# Designing a nanobody against the phosphocarrier protein HPr

This site on HPr, a phosphocarrier protein from Mycoplasmatota, poses a problem of mixed chemistry. Helices expose nonpolar side chains among small polar ones, beside a strand that offers backbone hydrogen bonds. A binder must cover the greasy parts while replacing the water it strips from the polar ones.

Target sequence: MKSFKATIIDPFGLHVRTATVLSSKMGGFKSKVTLKIVGGATADVKSIINLMSLAVKQNTAVEFIIEGEDEEKAYEELQKALKDNKLI

Starting nanobody: QGQLVESGGGLVQPGGSLRLSCADAGSNFSRYVVAWYRQAPGKERELVARIPTDGGIDYADFVKGRFTISRDNAKSTLYLQMNSLKPEDTAMYYCARFSLRGLTLLRYWGQGTRVTVSA

A model of the two together, with the target as the first chain:
């Protein structure tokens, strides 16, 4: 299991375009990828509706939790996708 | 386009219990993310509990085991059992439903039911 904490810096939070990018990139991995709002709800990053319904706003503290046989690669790709899209 | 109708609010003493219900006239209830939100005067609407499409359950930290969300897909009804109520739970409680049409998130809200917790 791998995890990391981050703060969402995008002015529009986790909006539909960036949620779609994350879901698409993580969908290619067998690992479970979970976004947790610190002290709050969780969503499967691979599920656009579950992820978007969290309504994550700018400056929200979150934790990403990756667990599975390909978790190392999923962890690296997730961090890259988050940074490339300026979400963190 | 279904309509969400909340009921079960009221005035209750601290430590008391209420059961909220939300009837959804829409179809495909099991395919939606469903949730309870609340809004106290002068505050923003906040999540209380939700049921994502994968069948998990999320609670806000302030719930601390006091509330239980559930749904009955056959009756298209969402419930919130609220126990050990505190004055800070006083708020308008809203049922919410989320679905996707393409890449557009569709959000539906009920009219709300008022919960007042006071001695």

Every structure and binding outcome here is computed, with nothing measured. Numbering is sequential along each chain rather than by an antibody scheme, and residues belong to the nanobody unless marked as HPr's. Each candidate is made from and compared with the reference, the best design so far.

1. Leu100 in CDR3 rests against HPr's Ile48 and Ile49, while Thr104 has no lasting contact. What follows from swapping Leu100 to Ile and Thr104 to Leu? The candidate is less likely to bind, by the model, and is set aside. No reliable pose emerges. Isoleucine branches closer to the backbone and may fit this patch less well, but either swap could be responsible.

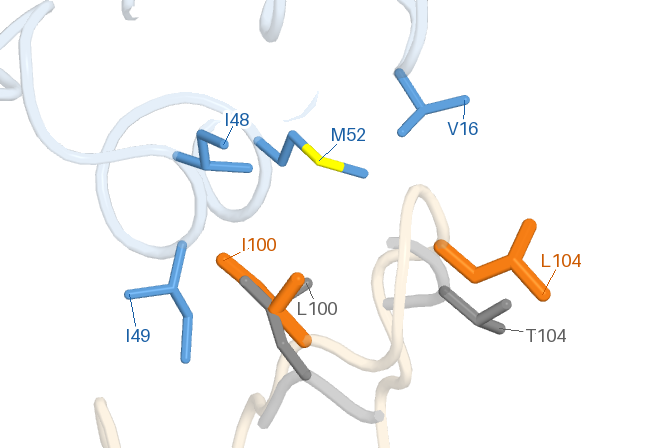
Leu100 to Ile and Thr104 to Leu, overlaid on the earlier pose near HPr's Ile48 and Ile49, with old side chains gray, new ones orange and target residues blue. Dashes in these pictures mark polar contacts in a single prediction; the text counts only contacts that most of the models share.

2. What does Phe98 to Leu do, in CDR3, where the ring lies against HPr's Ser53? This candidate is predicted to bind more tightly and becomes the reference. Leu98 touches both Ile49 and Ser53 of HPr, suggesting that a smaller, flexible side chain fits the helix better. Framework residues Glu44 and Leu47 gain packing contacts, while Val33, Arg50 and Thr53 give up some contact.

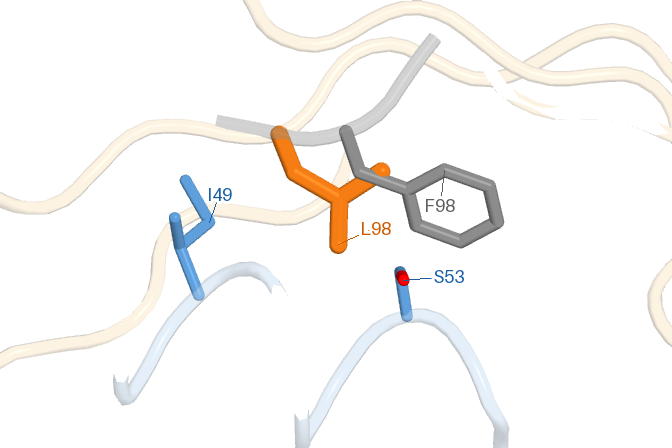
Phe98 to Leu beside HPr's Ile49 and Ser53.

3. Val33 in CDR1 touches HPr's Ile49, and Arg50 in CDR2 hydrogen-bonds to HPr's Asn50, Ser53 and Thr42 backbone. How do Val33 to Leu and Arg50 to Gln fare? By the model, binding is far less likely, and the reference stands. The candidate has no dependable placement. Glutamine may be too short to link strand and helix, or leucine may crowd the interface.

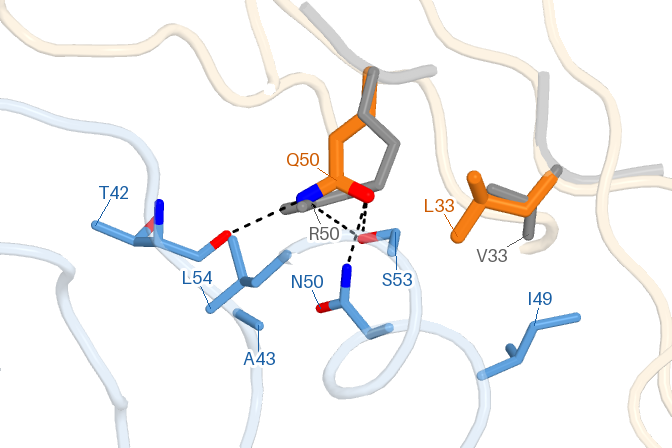
Arg50 to Gln and Val33 to Leu near HPr's Thr42, Ile49, Asn50 and Ser53.

4. Asp58 in CDR2 touches HPr's Ala41 and hydrogen-bonds to its Thr42, while Leu105 in CDR3 meets HPr's Met52. What comes of Asp58 to His with Leu105 to Phe? Tighter binding is predicted, and both swaps carry forward. His58 lies against HPr's Ala41 and Thr42, keeping the bond to the latter's backbone, and Phe105 covers HPr's Val16 as well as Met52. Broader packing may outweigh the loss of backbone bonds to HPr's Gly39 and a contact with its Leu54, though neither swap can be credited alone.

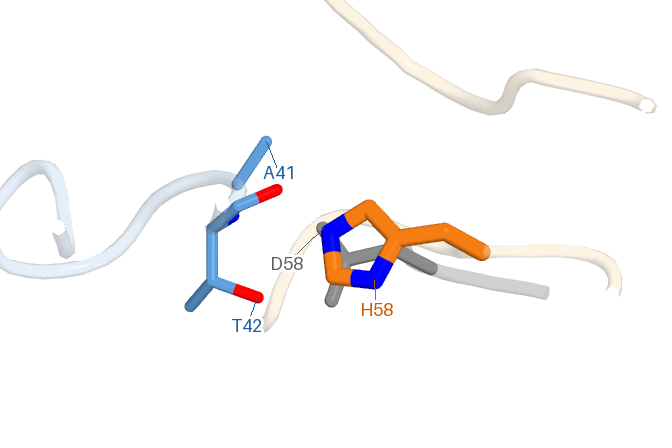
Asp58 to His beside HPr's Ala41 and Thr42.

5. Arg50 links HPr's strand and helix, and Ser99 in CDR3 only grazes HPr's Ile49. What is the effect of Arg50 to Lys with Ser99 to Gly? The model makes this candidate far less likely to bind, so neither swap stays. It finds no convincing pose. Lysine keeps the charge but lacks arginine's broad array of hydrogen-bond donors, and glycine may loosen the loop.

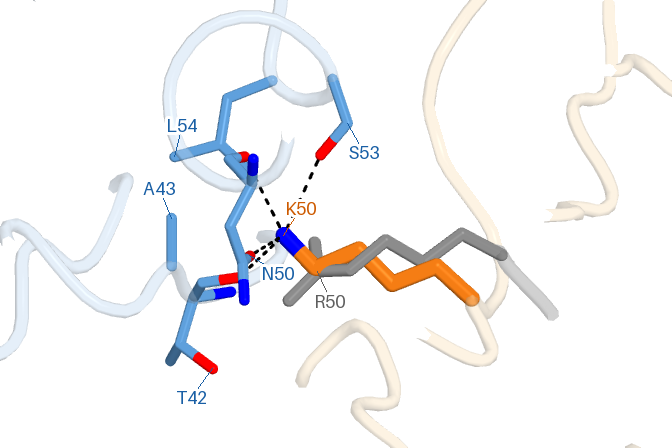
Arg50 to Lys near HPr's Thr42, Asn50 and Ser53.

6. What if Arg50 to Lys, at the same polar bridge, comes with Leu98 to Ile, at the contact with HPr's Ile49 and Ser53? Binding is again far less likely, by the model, and the reference holds. There is no trustworthy structure to inspect. The recurring lysine is a suspect, although isoleucine's branching could also disturb the fit.

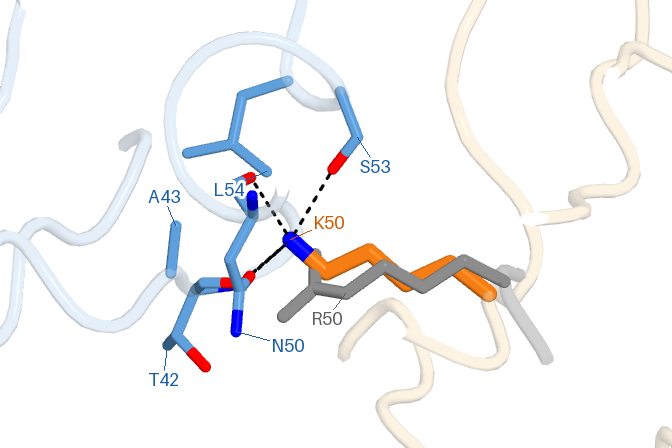
Arg50 to Lys, shown with HPr's Thr42, Ala43, Asn50 and Ser53.

7. His58 sits against HPr's Ala41 and Thr42, and Arg107 in CDR3 hydrogen-bonds to the backbone of HPr's Met52. Where do His58 to Asn and Arg107 to Leu lead? The candidate is predicted to bind far more weakly and is dropped. Asn58 hydrogen-bonds to HPr's Thr42 but loses the packing and the backbone bond, while Leu107 makes no stable contact. Losses at either position could explain the result.

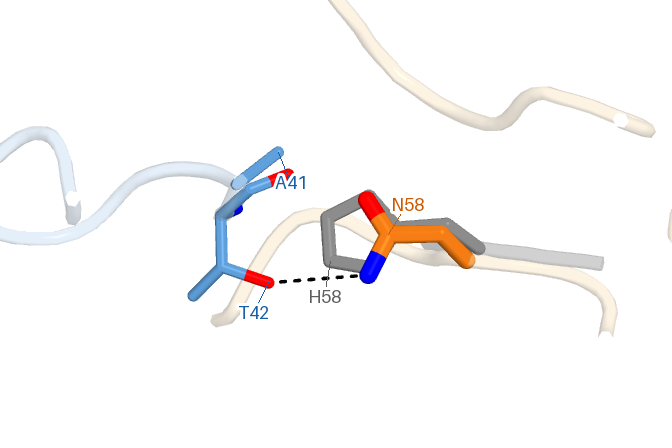
His58 to Asn beside HPr's Ala41 and Thr42.

8. With the same contacts to HPr's strand and Met52 in play, how do His58 to Asp and Arg107 to Ser compare? Predicted binding is about the same, and the reference is kept. Ser107 has no lasting contact, but Asp58 bonds to both backbone and side chain of HPr's Thr42. Asp61 and Phe62 regain backbone bonds to HPr's Gly39, and Leu47 again meets its Leu54, which may offset the losses.

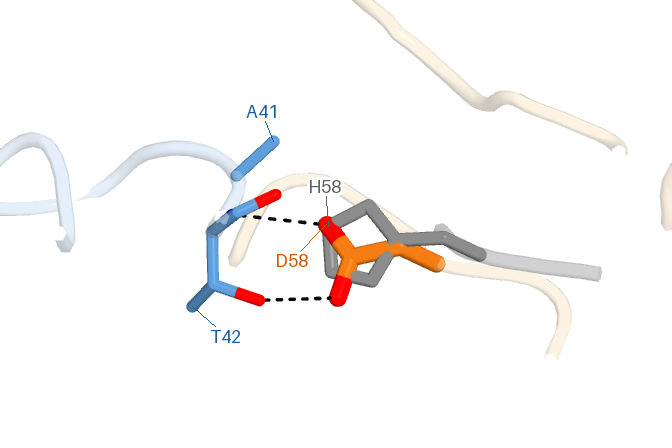
His58 to Asp beside HPr's Ala41 and Thr42.

9. What does Arg50 to Tyr do by itself, at the position bonded to HPr's Thr42, Asn50 and Ser53? It leaves the nanobody far less likely to bind, by the model, and is rejected. No credible pose is found. This swap isolates the position, and a rigid, neutral ring probably cannot reproduce arginine's hydrogen bonds.

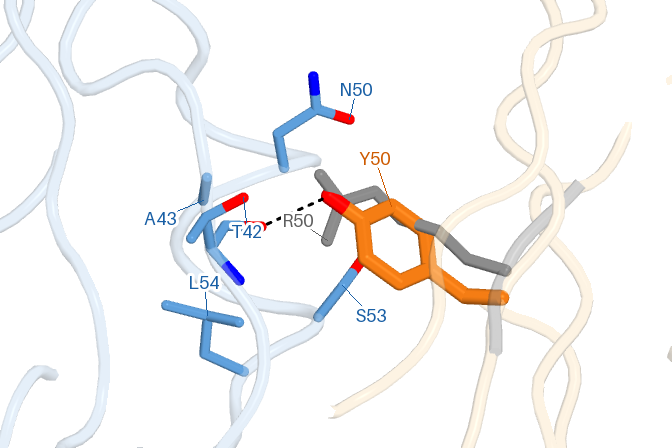
Arg50 to Tyr near HPr's Thr42, Asn50 and Ser53.

10. Phe105 covers HPr's Val16 and Met52, while Arg50 bridges strand and helix. How does Arg50 to Lys fare with Phe105 to Ile? The model rates binding far less likely, leaving the reference in place. The candidate's placement is uncertain. Lysine has now fared badly with different partners, which strengthens the case for arginine, though losing the ring may also matter.

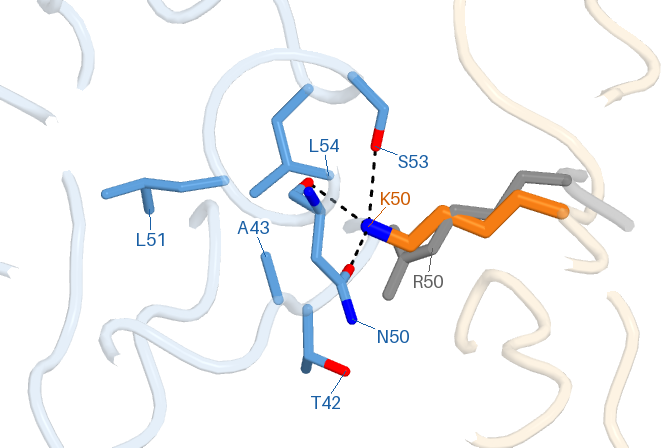
Arg50 to Lys near HPr's Thr42, Asn50, Leu51 and Ser53.

11. His58 meets HPr's Ala41 and Thr42, and Phe105 its Val16 and Met52. What results from His58 to Tyr with Phe105 to Leu? This pair is far less likely to bind, by the model, and is discarded. No clear pose results. Earlier references accommodated Leu105, so suspicion falls on tyrosine's bulk beside the strand, though that swap is not isolated.

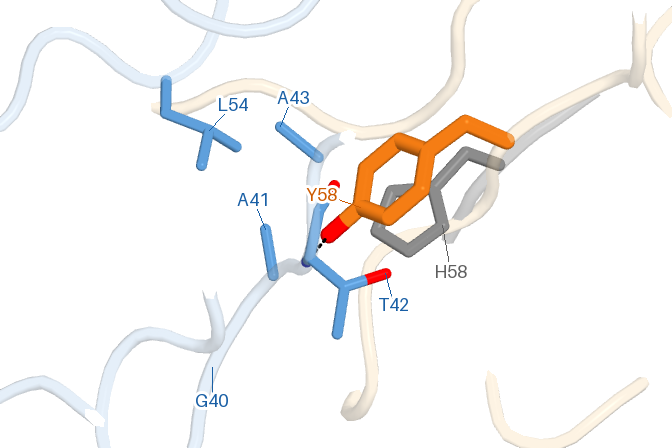
His58 to Tyr near HPr's Gly40, Ala41, Thr42 and Leu54.

12. How does the contact with HPr's Val16 and Met52 respond to Phe105 to Trp alone? By the model, the candidate is far less likely to bind, so phenylalanine stays. The complex cannot be placed reliably. Tryptophan is also aromatic, but its double ring may be too large for the space.

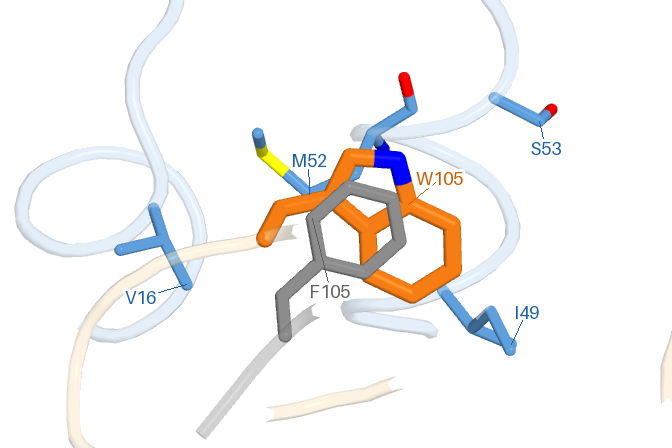
Phe105 to Trp, overlaid on the earlier pose near HPr's Val16, Ile49 and Met52.

13. Leu103 in CDR3 leans on HPr's Thr20, and Phe105 on its Val16 and Met52. What about Leu103 to Ala with Phe105 to Asn? Binding becomes far less likely in the model, and neither swap is retained. No dependable pose appears. A polar amide is probably a poor partner for valine and methionine, and the shorter Ala103 may contribute.

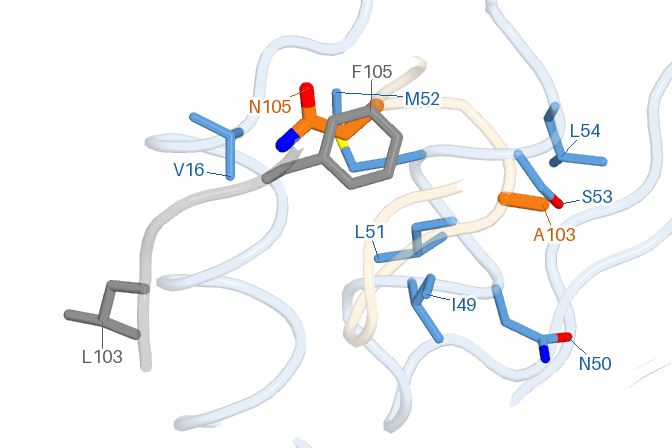
Phe105 to Asn and Leu103 to Ala, overlaid on the earlier pose near HPr's Val16 and Met52.

14. Leu103 touches HPr's Thr20, and Arg107 bonds to its Met52 backbone. What happens with Leu103 to Thr and Arg107 to Ser? The candidate is predicted to bind more tightly and takes over as the reference. Thr103 only brushes HPr's Val16, and Ser107 has no persistent partner. The contacts do not explain the gain, and neither swap is tested alone.

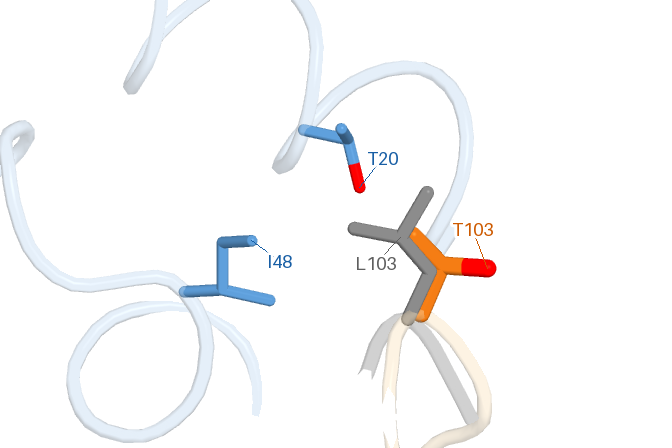
Leu103 to Thr, shown with HPr's Thr20 and Ile48.

15. What does Phe105 to Tyr do, adding a hydroxyl to the ring that covers HPr's Val16 and Met52? The model finds binding far less likely, and the reference is unchanged. No pose is well supported. The hydroxyl may clash, or be buried without a hydrogen-bond partner.

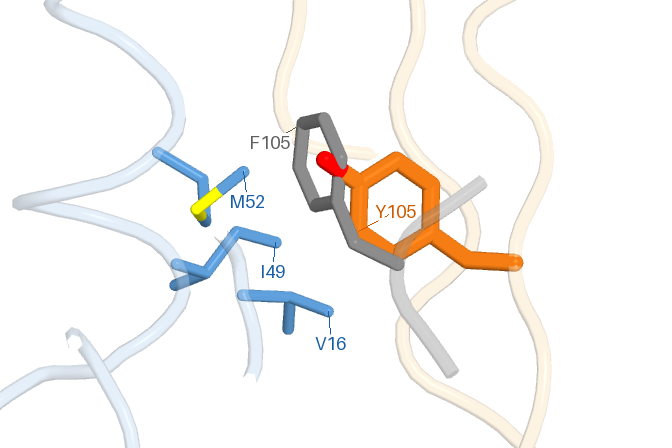
Phe105 to Tyr, overlaid on the earlier pose near HPr's Val16, Ile49 and Met52.

16. Leu98 rests on HPr's Ile49 and Ser53, and Ser99 skims that same isoleucine. How do Leu98 to Tyr and Ser99 to Phe perform? They make binding far less likely, by the model, and are left behind. The model settles on no firm arrangement. Adjacent rings may crowd the helix, consistent with the earlier preference for leucine over phenylalanine at position 98.

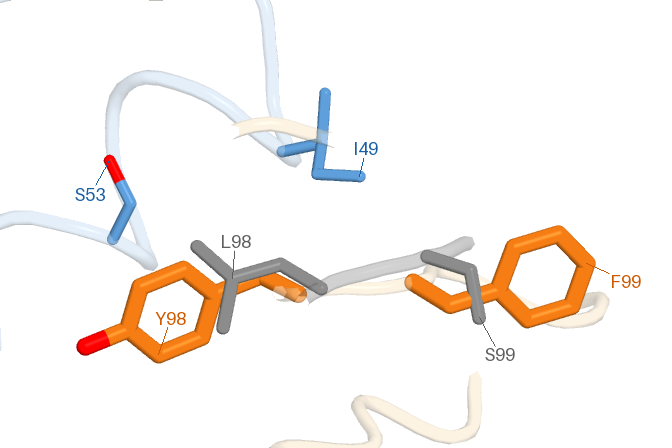
Leu98 to Tyr and Ser99 to Phe beside HPr's Ile49 and Ser53.

17. Arg50 bonds to HPr's Thr42, Asn50 and Ser53, and Leu98 contacts its Ile49 and Ser53. What follows from Arg50 to Gly with Leu98 to Thr? Far weaker binding is predicted, and the reference remains. The nanobody adopts a different pose, in which Gly50 has no sustained contact. Thr98 still touches both partners and adds a hydrogen bond to HPr's Ser53, so the missing arginine is the likelier cause.

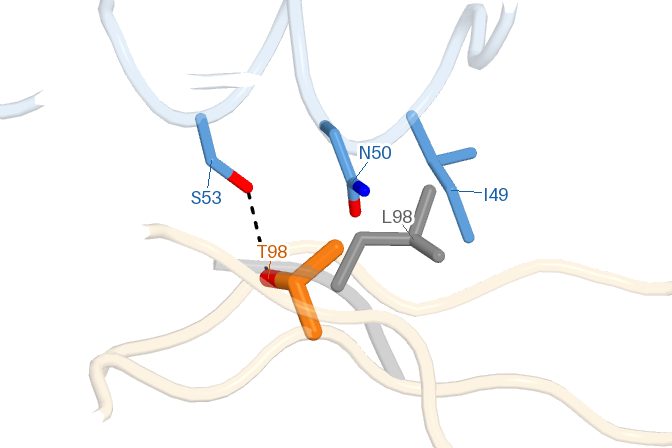
Leu98 to Thr near HPr's Ile49, Asn50 and Ser53, with the old binder overlaid on the new pose.

The best design is candidate 14: QGQLVESGGGLVQPGGSLRLSCADAGSNFSRYVVAWYRQAPGKERELVARIPTDGGIHYADFVKGRFTISRDNAKSTLYLQMNSLKPEDTAMYYCARLSLRGTTFLSYWGQGTRVTVSA

It carries Asp58 to His, Phe98 to Leu, Leu103 to Thr, Leu105 to Phe and Arg107 to Ser. It is predicted to bind far more tightly than the starting nanobody, with moderate confidence in the modelled interface.

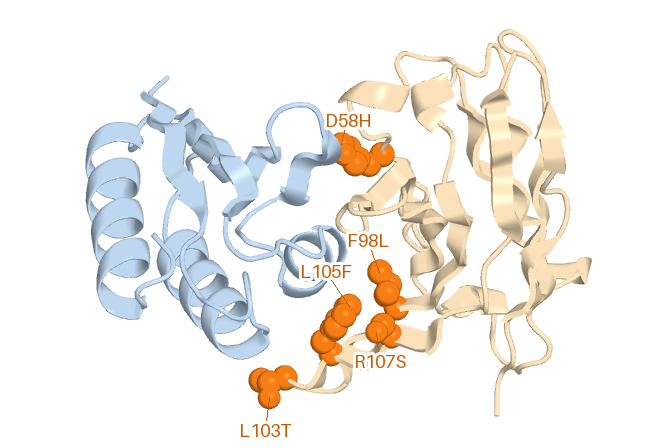
The whole final complex, with HPr pale blue, the nanobody pale orange and side chains that differ from the start as orange spheres.

For the polar part of this site, the predictions favor arginine at position 50, joining HPr's Thr42 backbone to its Asn50 and Ser53. Every candidate without it fares far worse, even with lysine, although only tyrosine is tested alone. Position 58 appears to need a side chain that bonds to the same backbone, as histidine and aspartate do.

For the helices, they favor closely fitted nonpolar side chains: Leu98 on HPr's Ile49 and Ser53, Phe105 on its Val16 and Met52, Val33 on its Ile49 and Leu100 on its Ile48. The framework adds support, including a hydrogen bond from Tyr37 to HPr's Ser53 backbone and a salt bridge from Asp61 to HPr's Lys36. Positions 103 and 107 accept small polar residues together.

The predictions argue against replacing Arg50, enlarging Phe105 or making it polar, and placing an aromatic ring at position 98. Even chemically similar replacements can be costly here, which suggests that shape matters as much as chemical class.